# Mutating a minibinder against a Parabacteroides goldsteinii fimbrillin family protein

Target, a fimbrillin family protein or one domain of it: MMFAGQQAAGNGTESDKTKAALNFQHKTTQLTFVAQLSGELAGTEWENKTVSVKEITIQNAQVPASLAFNTGTVNWKDAANLMVAGCNTALSTTACAPSVPVMVKPATDILVNIDLSVEGAIQSYTNLKIKKEDGSNLSTAEGFSHQVTFNITPPKTAQGAVGIEASAKIEAWKPGDAGKVDIQ

Starting binder, 68 residues: DELVYRVNVEYRDESAPGGKRYRLVLDIVRDDDGELLLVPVEPRDAETDEPLALHEVDAFAINFPNLQ

In the starting model, the binder's first strand paired with the target's C-terminal stretch, and its third strand with target Leu67 and Phe69. A long binder loop ran between the target's N-terminus and its Asn23–Lys27 segment. All structures and effects here came from computational prediction, not measurement.

Each mutant was built on the best design so far and compared with it; mutations carried forward only where stated. Mutated residues always belong to the binder.

## 1. Val7Tyr/Leu67Thr

This mutant scored below the starting design. Val7, in the first strand, had packed against target Ile183, and binder Leu67, near the tail, against target Gln6. One side chain grew and the other became more polar, but no reliable pose emerged to show which mattered.

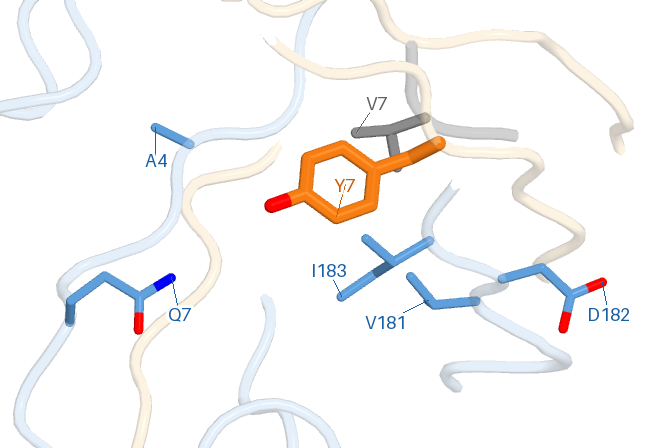
Val7Tyr near target Asp182 and Ile183, with the old side chain gray, the new one orange and target residues blue. Dashes in these pictures mark polar contacts in a single prediction; the text follows the consensus of the predictions, so the two can differ.

## 2. Leu24Phe/Glu56Ala

The modelled interface deteriorated with Leu24Phe/Glu56Ala. Second-strand Leu24 had rested on target Met2, and loop residue Glu56 on target Val100. A bulkier ring or a shortened side chain could have upset that packing, though the mutant's placement was uncertain.

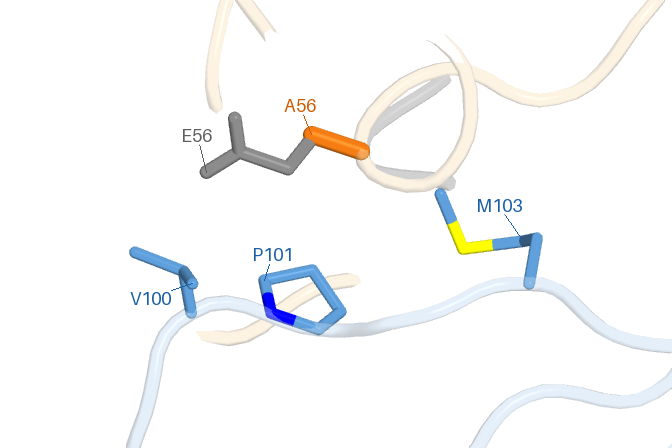
Glu56Ala with target Val100, Pro101 and Met103.

## 3. Val57Leu/Gln68Asn

These conservative mutations were predicted to destabilize the complex. Val57, in the long loop, had formed a backbone hydrogen bond with target Met1, while terminal Gln68 had no lasting contact. The new pose was too uncertain to explain the drop.

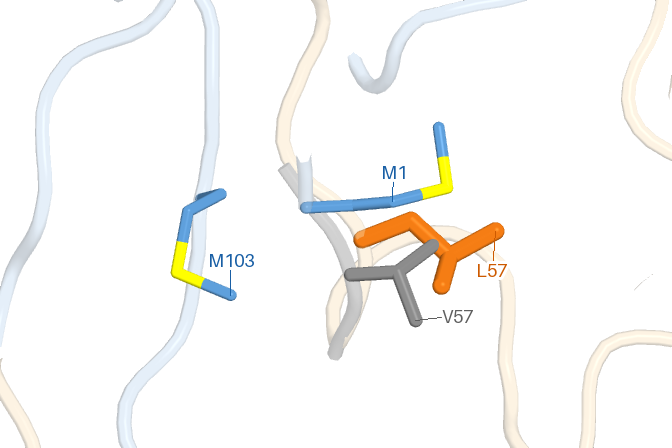
Val57Leu beside target Met1 and Met103.

## 4. Glu35Asp/Ala59Ser

The pair scored below the start. Third-strand Glu35 had only grazed target Ala68, whereas loop residue Ala59 had packed against target Met1 and Phe3. A hydroxyl may suit those greasy neighbours poorly, but there was no dependable model to check.

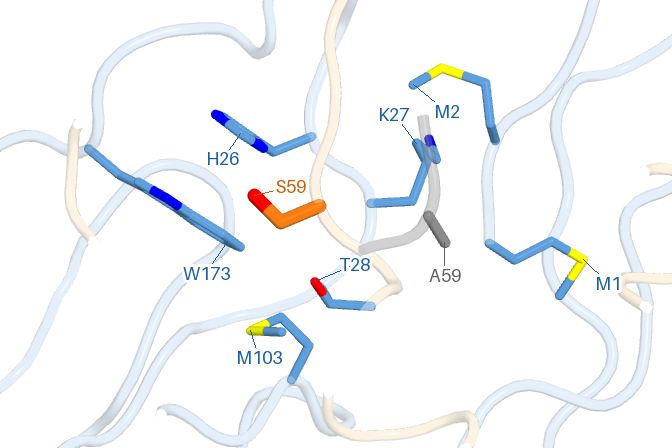
Ala59Ser, overlaid on the earlier pose, near target Met1, Lys27 and Thr28.

## 5. Val7His/Phe60Arg

With Val7His/Phe60Arg, the modelled interface deteriorated. Val7 had touched target Ile183, and loop residue Phe60 had nestled among target Met2, Phe24 and His26. Both hydrophobic side chains became polar, a plausible cost, although the binder could not be placed convincingly.

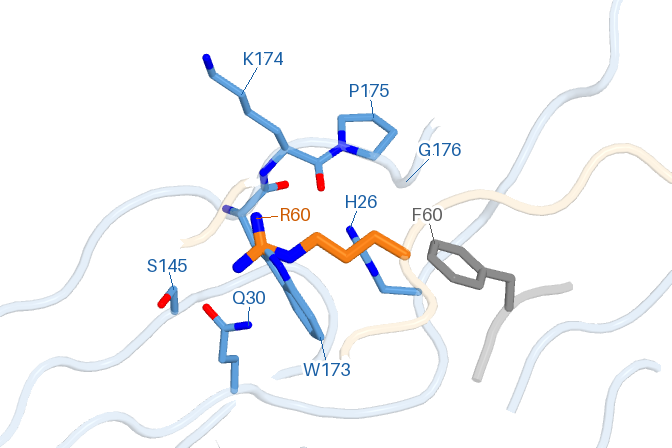
Phe60Arg, overlaid on the earlier pose, near target His26, Trp173 and Gly176.

## 6. Leu54Lys

Leu54Lys alone was predicted to destabilize the complex. This loop leucine had merely brushed target Pro64 and Lys77. A positive charge might be unwelcome near that lysine, or leucine might support the binder's own loop; the uncertain pose left both possibilities open.

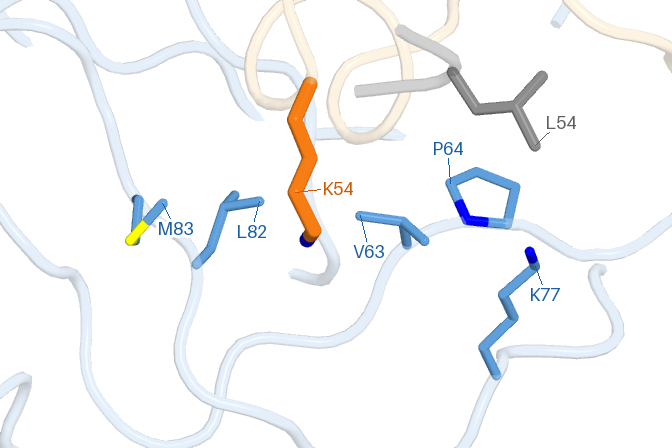
Leu54Lys, overlaid on the earlier pose, near target Pro64 and Lys77.

## 7. Glu35Ala/Phe60Tyr

This combination scored below the start. Glu35 had made little contact, while Phe60 had been well surrounded, perhaps leaving no room for tyrosine's hydroxyl. Without a trustworthy pose, neither mutation could be singled out.

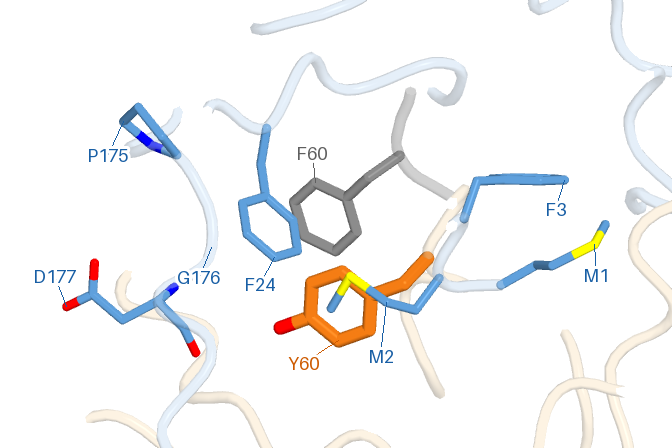
Phe60Tyr, overlaid on the earlier pose, near target Met2, Phe24 and Gly176.

## 8. Leu37Glu/Glu56Lys

The modelled interface deteriorated under these mutations. Third-strand Leu37 had packed on target Ala68, and Glu56 on target Val100. Adding one charge and reversing another beside nonpolar residues may have been costly, but the binding arrangement was unresolved.

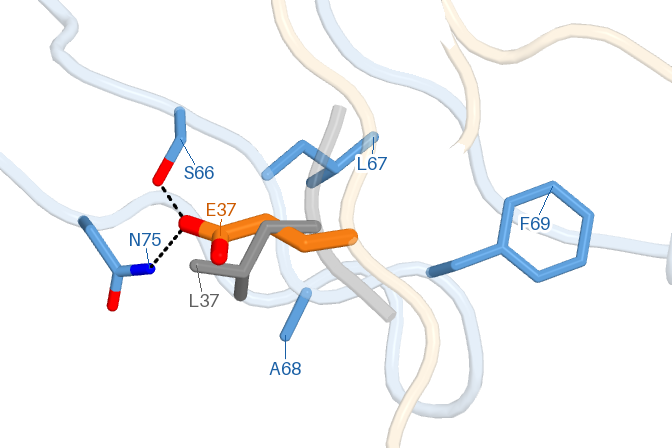
Leu37Glu near target Leu67, Ala68 and Phe69.

## 9. Arg12Phe/Ala59Ile

This mutant scored far above the start and became the best design so far. In the first strand, Phe12 kept arginine's backbone hydrogen bond to target Asp177. Ala59 had been backbone-bonded to target Met1 and Lys27; Ile59 instead packed against target Pro64, Ser66 and Leu67, a largely nonpolar patch suited to a branched hydrocarbon.

The pose shifted too. Several contacts with target Met1 and Met2 disappeared, while binder Val9 reached target Leu22 and binder Tyr11 reached target Phe24. The contacts suggested a role for Ile59, but neither mutation was tested alone.

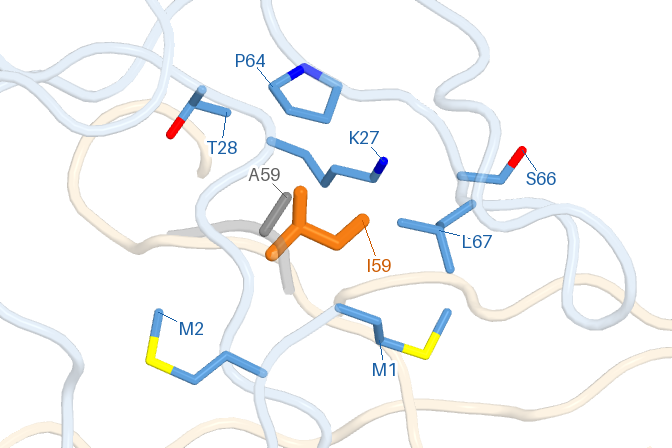
Ala59Ile with target Met1, Lys27, Pro64, Ser66 and Leu67.

## 10. Asp13Glu/Leu54Arg

Asp13Glu/Leu54Arg was predicted to destabilize the complex greatly. First-strand Asp13 had hydrogen-bonded to target Gln30 and Trp173, and Leu54 had lightly touched target Val63 and Lys77. Arginine's charge near that lysine was one possible cause, though no credible pose was found.

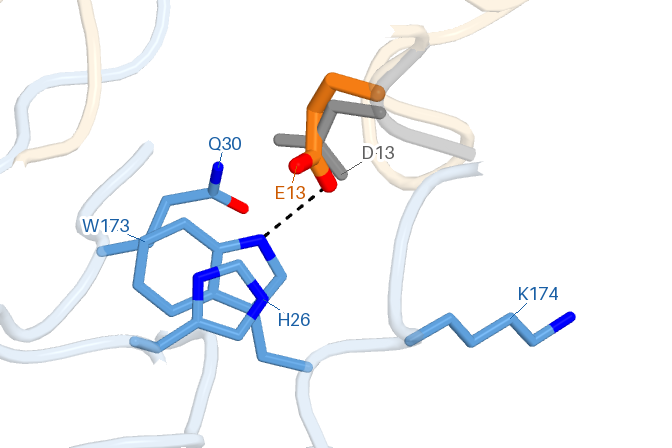
Asp13Glu near target His26, Gln30 and Trp173.

## 11. Asn8Tyr/Pro17Gln

The modelled interface improved, and both mutations were kept. First-strand Tyr8 retained the contacts with target Asp182 and extended its packing to target Gln184. Loop residue Pro17 had rested on target Thr32, Pro98 and Pro101. Gln17 lay along target Ser99–Pro101 and hydrogen-bonded to the target's Pro98 backbone, which proline, lacking a donor, could not do. Either mutation could have supplied the gain.

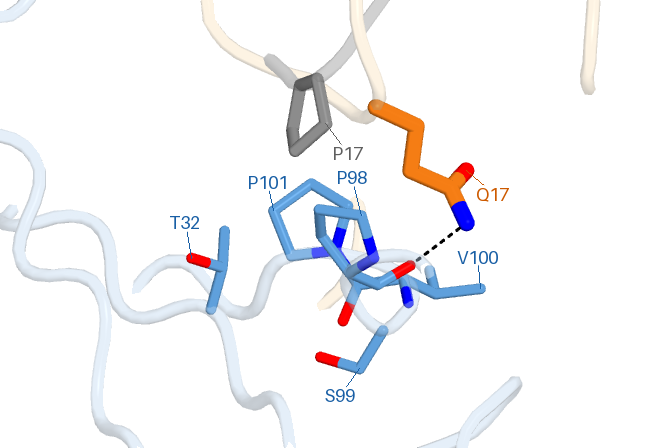
Pro17Gln beside target Thr32 and the Pro98–Pro101 loop.

## 12. Ala61Gln

This single mutation was predicted to stabilize the complex and was carried forward. Like alanine, Gln61 in the long loop made a backbone hydrogen bond to target Asn23 and packed on target Leu67, but it also reached target Gly72. Nearby, binder Asp58 gained packing on target Met103, and binder Phe60 on target Asn23. The longer side chain probably helped seat the loop.

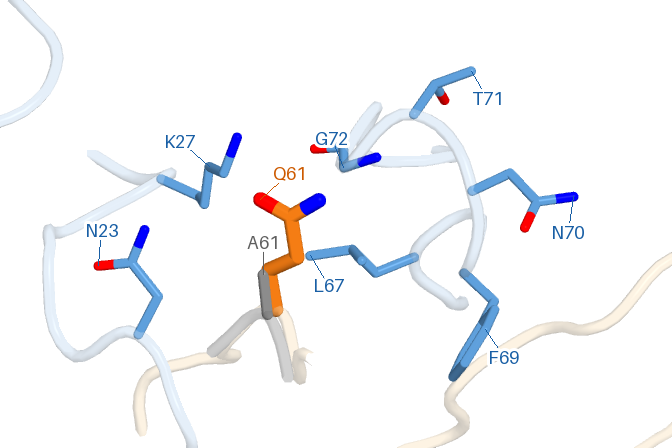
Ala61Gln with target Asn23, Leu67 and Gly72.

## 13. Leu38Tyr

Leu38Tyr scored below the best design so far. Third-strand Tyr38 preserved leucine's contacts with target Leu67 and Phe69 and added target Ala68. Binder Gln61 gained a hydrogen bond, but the loop's recently acquired packing on target Met103 and Asn23 vanished. The larger ring may have nudged the loop out of place.

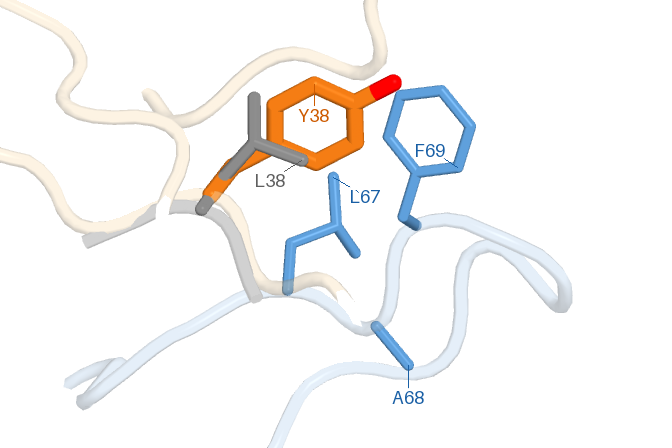
Leu38Tyr against target Leu67, Ala68 and Phe69.

## 14. Arg30Lys/Leu54Gly

Here the modelled interface deteriorated sharply. Second-strand Arg30 and loop residue Leu54 had made only glancing contacts, and neither replacement touched the target consistently. Further away, binder Val9 and Tyr11 lost their packing on target Leu22 and Phe24, despite gains elsewhere. Since lysine, arginine and glycine at 54 all accompanied declines, leucine may be a structural support, although only lysine was tested alone.

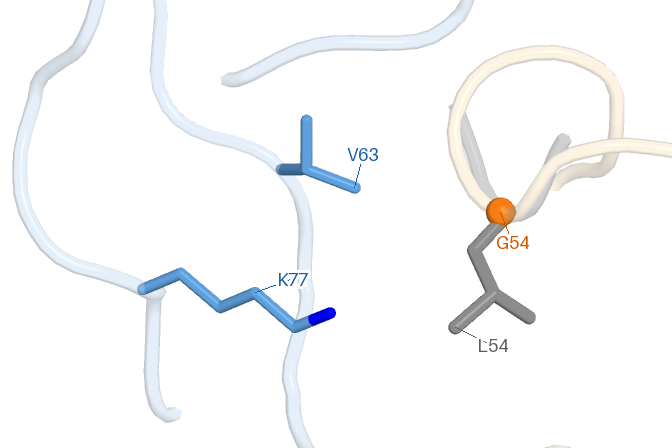
Leu54Gly near target Val63 and Lys77.

## 15. Tyr8Arg/Asp13Glu

This pair scored about level with the best design so far and was not kept. Arg8 held the backbone bond to target Asp182 but lost tyrosine's packing. Glu13 gave up aspartate's hydrogen bonds to target Gln30 and Trp173, packing instead on target His26 and Trp173. That tolerance pointed toward Leu54Arg as the problem in mutant 10, albeit on a different background.

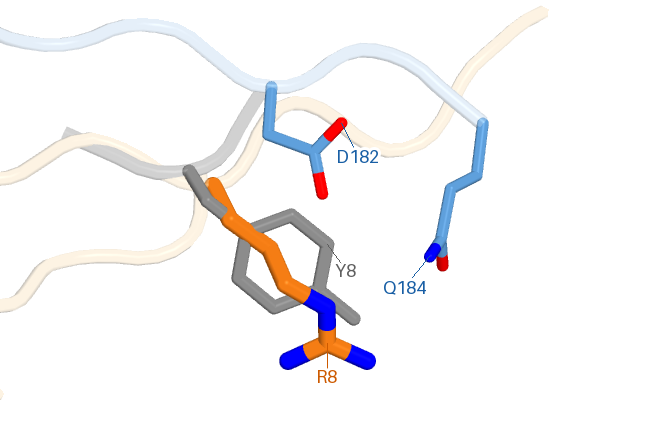
Tyr8Arg beside target Asp182 and Gln184.

## 16. Phe64Ile/Asn66Gly

The modelled interface was essentially as good after these tail mutations, which were not adopted. Phe64 had touched target Asp16, Lys17, Ala20, Phe69 and Ile183; Ile64 kept only target Phe69. Gly66 lost asparagine's hydrogen bond to target Asp16. The lost contacts apparently contributed little.

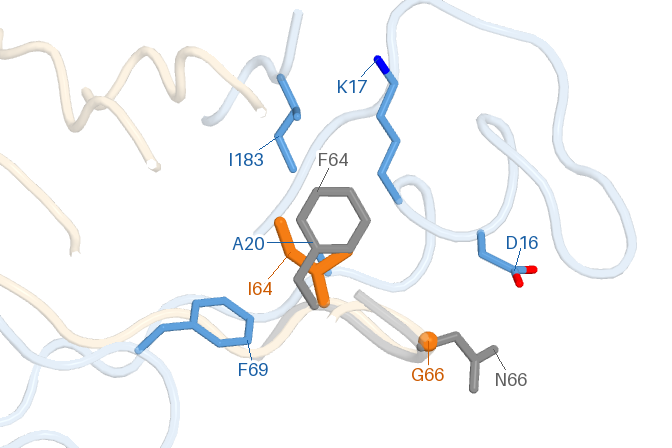
Phe64Ile/Asn66Gly near target Asp16, Lys17, Phe69 and Ile183.

## 17. Phe60Val

Phe60Val scored far below the best design so far. Phenylalanine had packed against target Asn23 and Phe24, whereas valine touched target Leu22 and Phe24. Binder Val9 lost target Phe24, and binder Gln61 lost target Gly72. Valine was probably too small to hold this cluster together, and the earlier declines involving arginine and tyrosine were consistent with a preference for a large, wholly nonpolar ring.

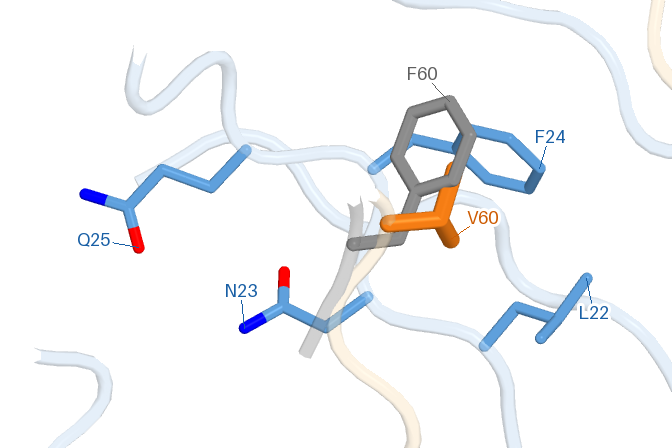
Phe60Val with target Leu22, Asn23 and Phe24.

## What this target wants

The overall best was mutant 12, carrying Asn8Tyr/Arg12Phe/Pro17Gln/Ala59Ile/Ala61Gln. It scored far above the start, with a confidently predicted interface.

Its sequence: DELVYRVYVEYFDESAQGGKRYRLVLDIVRDDDGELLLVPVEPRDAETDEPLALHEVDIFQINFPNLQ

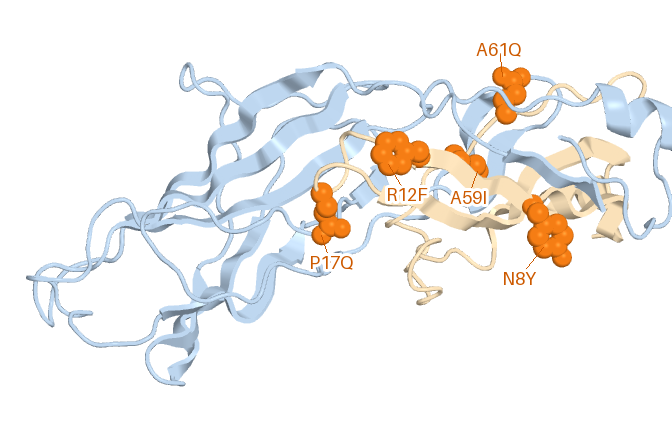
The final complex, with the target pale blue, the binder pale orange and the mutated side chains as orange spheres.

The predictions favored backbone pairing of the binder's first strand with target Lys180–Gln184 and its third strand with target Leu67 and Phe69, reinforced by nonpolar packing around target Leu22 and Phe24. Single mutations gave the clearest guidance for the binder: phenylalanine at 60, glutamine over alanine at 61, and leucine at 38 and 54. Also favored, though only within pairs, were a hydrophobic Ile59 facing target Pro64 and Leu67, aromatic Phe12 and Tyr8, and a hydrogen-bond donor, Gln17, beside target Pro98.

Binder positions 8, 13, 64 and 66 appeared more forgiving. The models argued against shrinking Phe60, enlarging Leu38 to tyrosine, or putting a positive charge at 54, however little that leucine touched the target.